Designing a Minibinder for a Ribosomal Protein N-Acetylase

The surface covered by the binder combined one face of a target helix with neighboring strands and loops. It offered charged side chains, nonpolar patches and exposed backbone groups. The target was an acetyltransferase from Phyllobacteriaceae, annotated as a ribosomal protein N-acetylase, and the binder was a 74-residue miniprotein that met it with two helices.

Target sequence: MTDETVLETPRLLLRTWRDTDLDDLVWLHSQVQASRYLSITGQPWTRDEAAGRMRGWAEEYRLHGITKLKLQRREDARFVGRAGFSMFAATGQFELGYAIAPQFWGNGYATEIAAALANFFFDRRIGDHFIAFAHVDNATSLNVLEKIGMRFQHTGPMNGLEAHVYTMRSTDPRKR

Starting binder sequence: MKIEDLTEEEKEIFLKYAVEVLEKIKDGAIEELKKAIEAGSEALLAYTIMQIAEVILGNTIYEFNKEIKKRAKQ

Backbone model:
């Protein structure tokens, strides 16, 4: 399967997944720091679970023109993480999500890609709003959501995690 | 948590919250299932079902644990 670039920023590329990217995805979701805030069981994804998500994301991309995508650094094509939108089945809303590999933290990559994704979402008229959420103790992720201009909505369980839930609407101001 | 270790009262509490979570999310879940079926994509349908199951299980465990902790403090 040939990947393609969906979105570019000054330092980052969002690209569709290749089957050969499965090991990177499994590795990303096996990181203890990430899995604490991203997994309902606190367990890493199995390889089969990761593969199933990649297949579902490929279908979302085909249908909507966006999904959770592979994040690469432009200068050296290194795998940085994953970011994008998927449909959150419990509410039927598009959900912004990102996971950055720990060795790339502290570079502003999450804010950079999240802001670009927000613009992409509304510029392509994918929907009139989206949500995002992060564990109440995940100050770094919550700060990203606030920096890109999302508005706090409520606190409650999201996939079993106590989370702060944010929204952004097509009429909200956003950084271009 | 192991369901086999729950008392009968705890199983009833678990079921109560499972039903409440289901009712809360059912409209969104039904819509996403319809979309996956209309798309004719088995991969999207499987992914959608997995997501729904994750929400039900996770949110039910969350509500159950919160309730059990609350009762233990009384």
């Amino acid at each position: 399967m040939t990947d393609e670039t969906v979105l570019e920023t000054p330092r980052l590329l969002l690209r569709t997944w290749r089957d050969t990217d499965l090991d990177d995805l499994v590795w990303l979701h096996s990181q203890v720091q990430a899995s604490r805030y991203l997994s309902i069981t606190g367990q890493p994804w199995t390889r089969d679970e990761a593969a199933g998500r990649m297949r579902g994301w490929a279908e979302e991309y085909r249908l909507h023109g966006i999904t959770k995508l592979k994040l690469q650094r432009r200068e050296d094509a290194r795998f940085v993480g994953r970011a994008g939108f998927s449909m959150f089945a419990a509410t039927g809303q598009f959900e912004l999500g990102y996971a950055i590999a720990p060795q790339f933290w502290g570079n502003g990559y999450a804010t950079e890609i999240a802001a670009a994704l927000a613009n992409f979402f509304f510029d392509r008229r994918i929907g009139d709003h989206f949500i995002a959420f992060a564990h109440v103790d995940n100050a770094t992720s919550l700060n990203v959501l606030e920096k890109i201009g999302m508005r706090f909505q409520h606190t409650g369980p999201m996939n079993g995690l106590e989370a702060h839930v944010y929204t952004m609407r097509s009429t909200d101001p956003r950084k271009r | 948590m192991k369901i086999e270790d729950l008392t009968e009262e705890e199983k009833e509490i678990f079921l109560k919250y499972a039903v409440e979570v289901l009712e809360k999310i059912k409209d969104g879940a039904i819509e996403e299932l319809k979309k996956a079926i209309e798309a004719g994509s088995e991969a999207l349908l499987a992914y959608t079902i997995m997501q729904i199951a994750e929400v039900i299980l996770g949110n039910t465990i969350y509500e159950f644990n919160k309730e059990i902790k609350k009762r233990a403090k009384q």

All structures and changes in binding came from computation, and none was measured. Each candidate carried one edit to the working design, the best binder up to that point, and was compared with it.

1. The edit E54L replaced a glutamate on the binder's second helix that formed a salt bridge with target R53. In the model, it appeared to impair binding severely, and no reliable bound arrangement emerged. Leucine has no charge to offer arginine, so the lost ion pair was the likely cause.

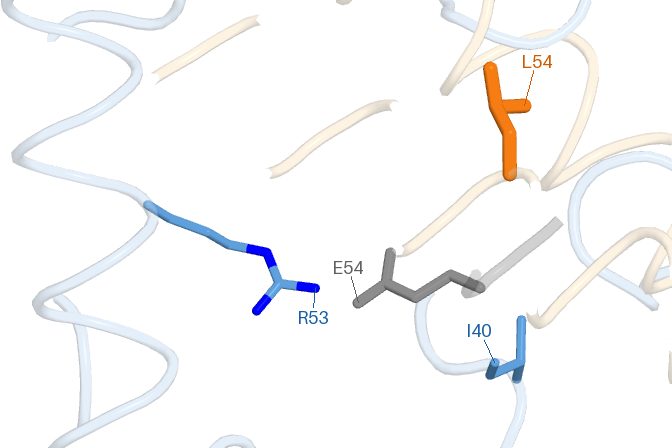
E54L overlaid on the earlier design's pose near target I40 and R53, with the old side chain in gray, the new one in orange and target residues in blue. Throughout, dashed lines are the polar contacts of just the one model drawn; the text follows the consensus of the predictions, so the two can differ.

2. E32L changed a glutamate on the first helix that lay against target A89 and G92. The candidate was predicted to outperform the working design. Leucine kept both contacts and reached target M87, while binder L57 picked up target I40. This largely nonpolar patch probably suited a hydrocarbon side chain better than a carboxylate. The edit was carried forward.

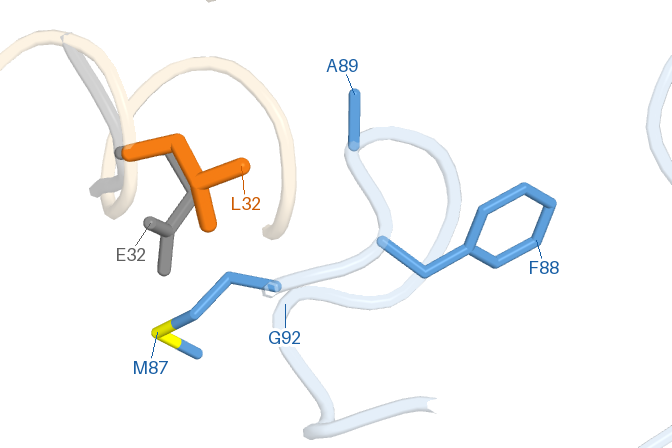
E32L with target M87, F88, A89 and G92.

3. V55N put an amide in place of a second-helix valine that rested on target F88 and A90. It seemed to hurt predicted binding badly. Asparagine retained those neighbors and hydrogen-bonded to the backbone of target N159, but the binder shifted. Its first helix gained contacts, including a salt bridge from K34 to target E49, while losing others with target M87, A89 and A90. The new polar bonds apparently could not make up for the disturbed fit.

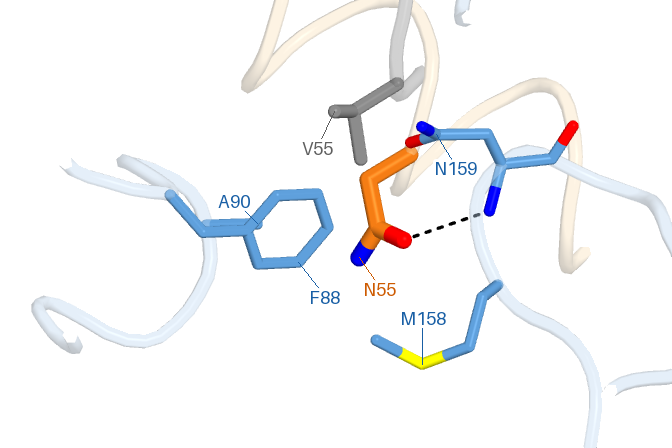
V55N with target F88, A90, M158 and N159.

4. E54V exchanged the glutamate paired with target R53 for a short, branched side chain. This variant was expected to lose much of its affinity, and it could not be placed on the target with confidence. A second nonpolar residue had fared like the first, again pointing to the missing charge.

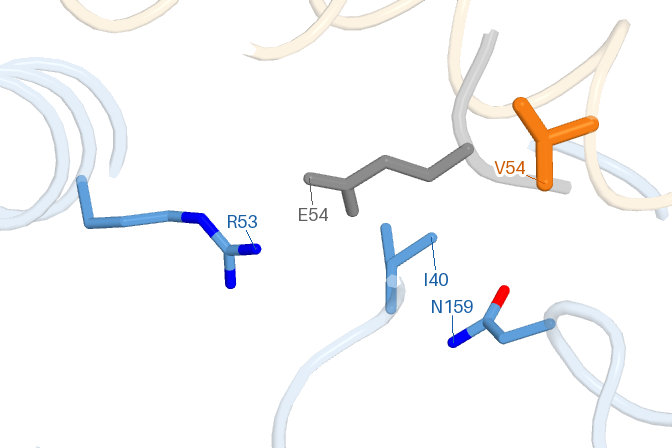
E54V with target I40, R53 and N159.

5. Y47L altered a second-helix tyrosine that lay against target R53, G56 and W57 and hydrogen-bonded to target W57 and S86. As modeled, it appeared to impair binding. Leucine touched only R53 and G56. Binder I52 gained target A89, but binder L44 lost target E59, and binder Q51 lost its bond to the target M87 backbone. The tyrosine's reach and hydroxyl probably helped seat the whole helix.

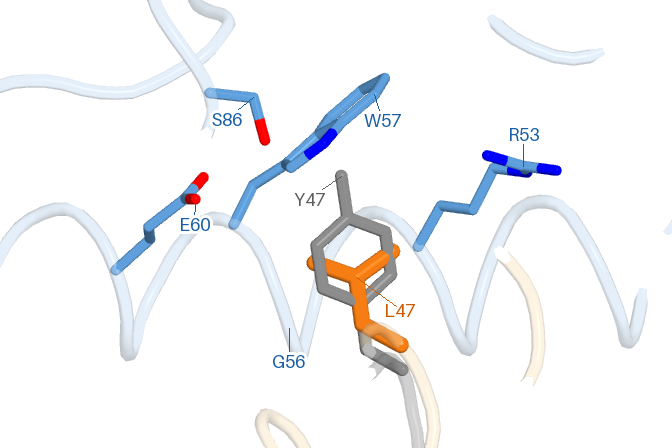
Y47L with target R53, G56, W57, E60 and S86.

6. Y62G removed a tyrosine farther along that helix, which covered target P157, G160 and E162 and hydrogen-bonded to E162. On assessment, the candidate fell far below the working design in predicted binding. Glycine only grazed target I40 and G160, and a new salt bridge from binder K66 to target E162 did not compensate. Losing the ring likely left this patch uncovered, and glycine may also have loosened the helix.

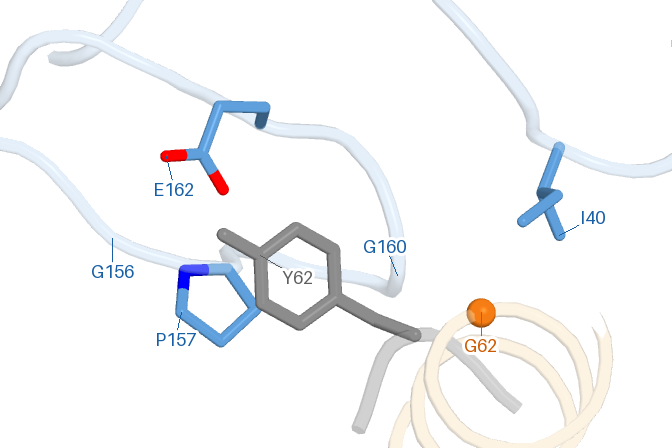
Y62G with target I40, G156, P157, G160 and E162.

7. K35I replaced a first-helix lysine that leaned on target M87. The computed verdict was that it helped binding. Isoleucine touched the same methionine, and binder Q51 gained a contact with target A89. A fully nonpolar side chain was plausibly a better partner for methionine than a flexible, charged one. The edit joined E32L in the working design.

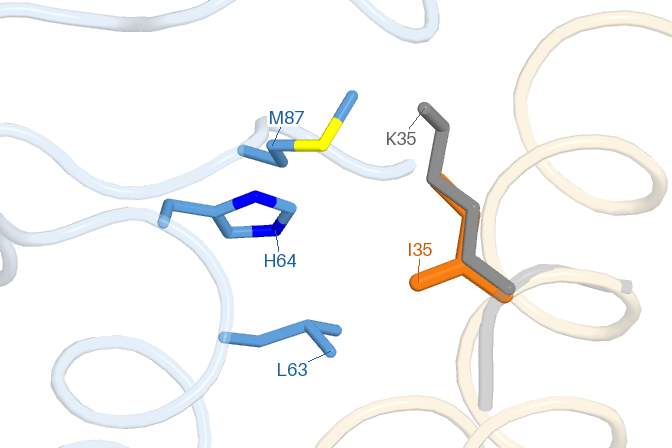
K35I with target L63, H64 and M87.

8. E31K reversed the charge of a first-helix glutamate that had no lasting contact with the target. The variant was predicted to gain affinity. Lysine lay against target M87 and G92 and hydrogen-bonded to the G92 backbone. Its long chain could supply packing while its amino group donated a bond to a carbonyl, which glutamate could not do. This likely explained the gain, and the edit was kept.

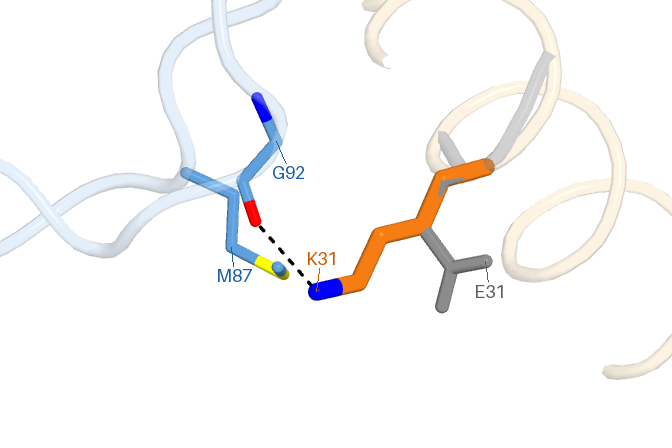
E31K with target M87 and G92.

9. I68M changed an isoleucine near the end of the second helix that made no persistent target contact. In the model, it appeared to leave binding essentially unaffected. Methionine also stayed clear of the target, presumably too distant to matter, and the working design retained isoleucine.

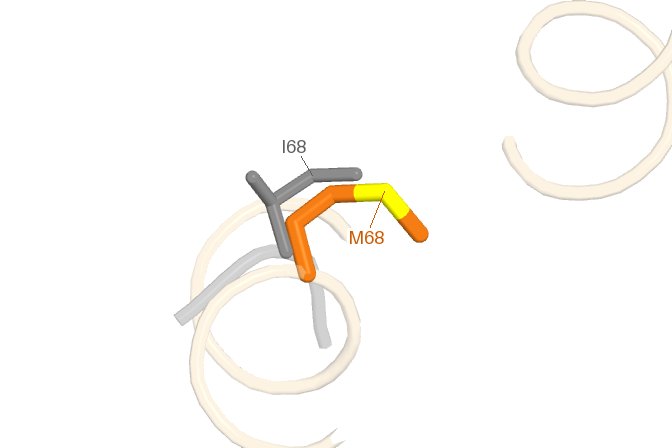
I68M, with no target residue near enough to be drawn.

10. I25N made a polar residue of a first-helix isoleucine that touched target A90. The candidate was computed to underperform the working design. Asparagine still touched A90, so the contacts alone did not explain the drop. An amide may simply have matched alanine's methyl group less well.

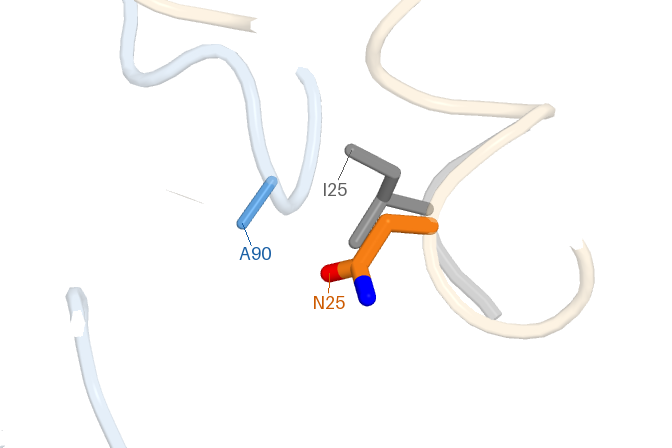
I25N with target A90.

11. E54D shortened the acidic partner of target R53 by one carbon. It seemed to matter little for predicted binding. Aspartate preserved the salt bridge, which, taken with the leucine and valine results, suggested that charge counted for more than length here. The working design kept glutamate.

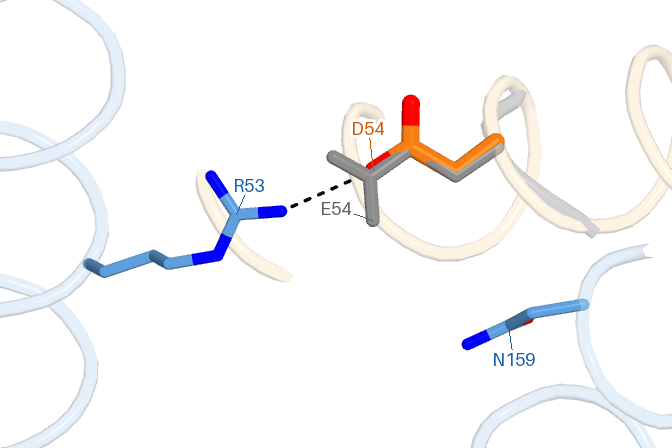
E54D with target R53 and N159.

12. G58N added a side chain to a second-helix glycine that only brushed target I40 and G160. The variant was expected to keep roughly the affinity of the working design. Asparagine packed against target I40 and N159 and hydrogen-bonded to N159, but binder A43 lost target R55 and binder V55 lost target A90. The gains and losses may have canceled, and the edit was not adopted.

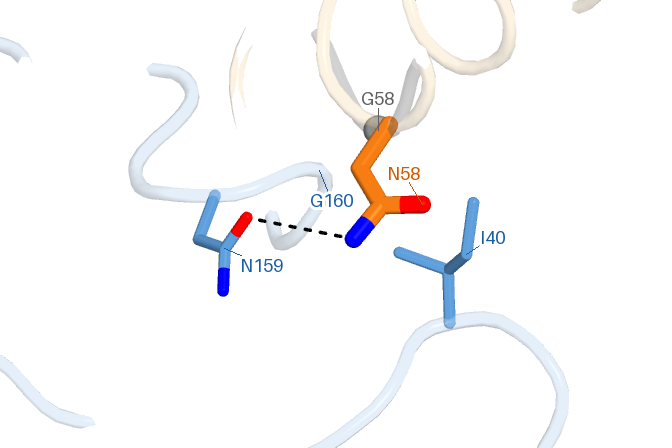
G58N with target I40, N159 and G160.

13. I25F placed an aromatic ring where isoleucine met target A90. What the model showed was an apparent weakening of binding. Phenylalanine still reached A90, but binder N59 lost its hydrogen bond to the target G160 backbone. Since both a polar and a larger nonpolar replacement had done worse, isoleucine's shape probably mattered along with its hydrophobicity.

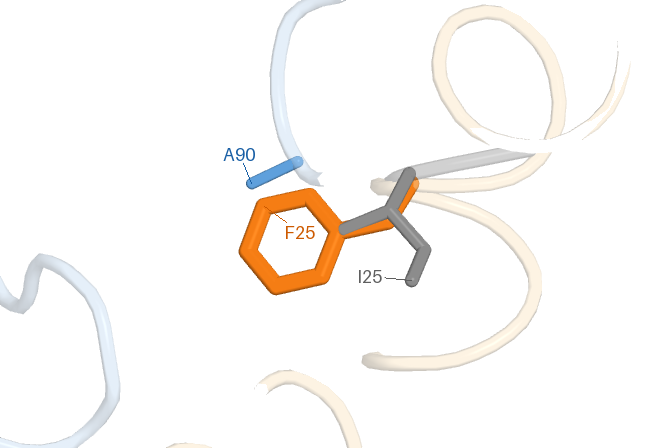
I25F with target A90.

14. L44M swapped a leucine early in the second helix, packed against target E59, for methionine. Once assessed, the candidate trailed the working design by a wide margin in predicted binding. No dependable pose was found, leaving no contacts to explain so large an effect from so conservative an edit. Leucine's branched shape may have been needed for the fit.

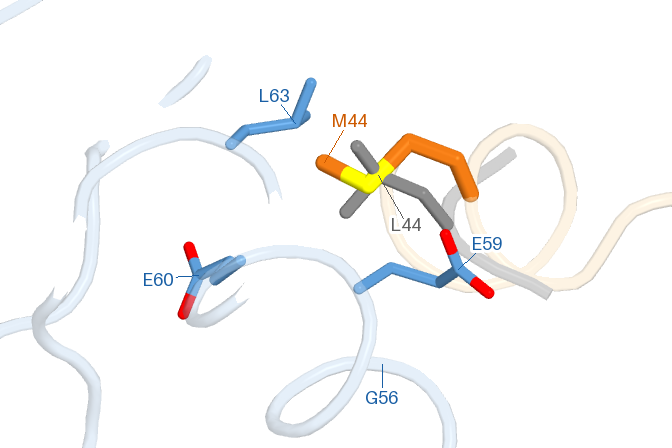
L44M with target G56, E59, E60 and L63.

15. L57M made the same exchange at a second-helix leucine that had no stable target contact in the current working design. By the prediction, it seemed not to matter for binding. Methionine made no stable contact either, which suggested that this position contributed little, and leucine stayed.

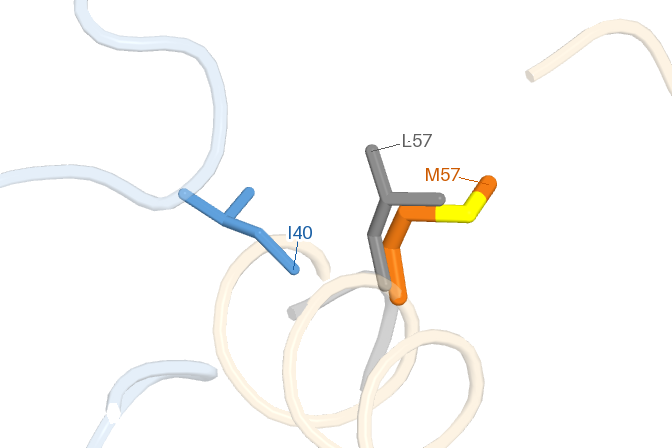
L57M with target I40.

16. E54L again removed the glutamate paired with target R53, now in a working design carrying three first-helix edits. The variant was predicted to suffer a large loss of affinity and yielded no trustworthy pose. The improved first helix evidently could not substitute for the salt bridge.

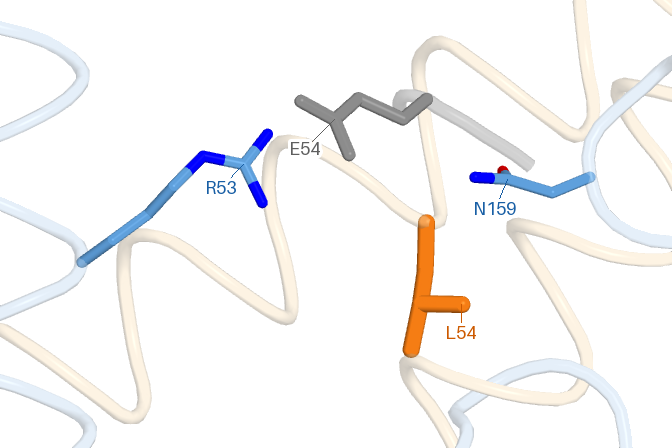
E54L overlaid on the earlier design's pose, with target R53 and N159.

17. A43N enlarged an alanine near the start of the second helix that sat against target R55. As modeled, it appeared to impair binding greatly, and no convincing complex was obtained. There may have been too little room for the amide where the two helices met, though no pose was available to confirm this.

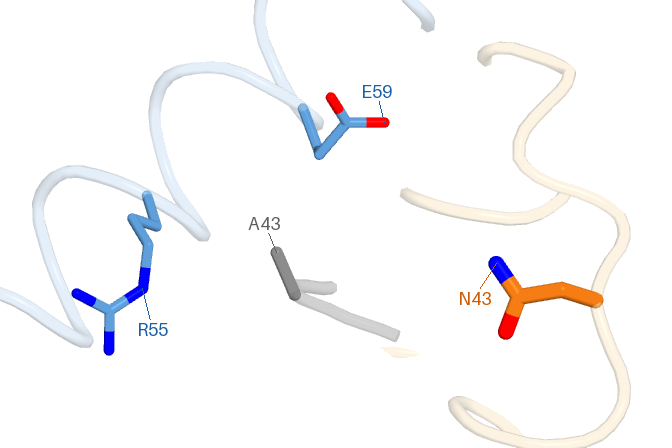
A43N overlaid on the earlier design's pose, with target R55 and E59.

The best design overall was candidate 8, which combined E32L, K35I and E31K. It was predicted to bind far better than the starting design, and its interface was modeled with confidence.

Final binder sequence: MKIEDLTEEEKEIFLKYAVEVLEKIKDGAIKLLKIAIEAGSEALLAYTIMQIAEVILGNTIYEFNKEIKKRAKQ

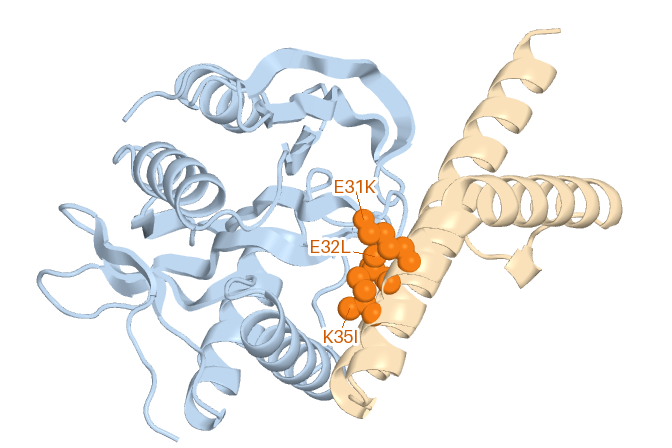
The final complex, with the target in pale blue, the binder in pale orange and side chains that differ from the start as orange spheres.

On the binder's second helix, the predictions favored an acidic residue at 54, either glutamate or aspartate, to pair with target R53. They favored tyrosine at 47 against target W57 and S86, and tyrosine at 62 over target P157, G160 and E162. Small A43 and branched L44 suited the target helix, while nonpolar V55 suited target F88 and A90. Binder Q51 and N59 bonded to the target backbone but were never edited, so their importance remained untested.

On the first helix, the predictions favored covering target M87 and the adjoining loop with nonpolar L32 and I35, a lysine at 31 to bond with the target G92 backbone, and isoleucine at 25 against target A90. They argued against removing the charge at 54, shrinking either tyrosine, placing asparagine at 25, 43 or 55, or assuming that one hydrophobic residue could stand in for another at 25 or 44. A new hydrogen bond brought no predicted benefit when it came at the expense of existing contacts.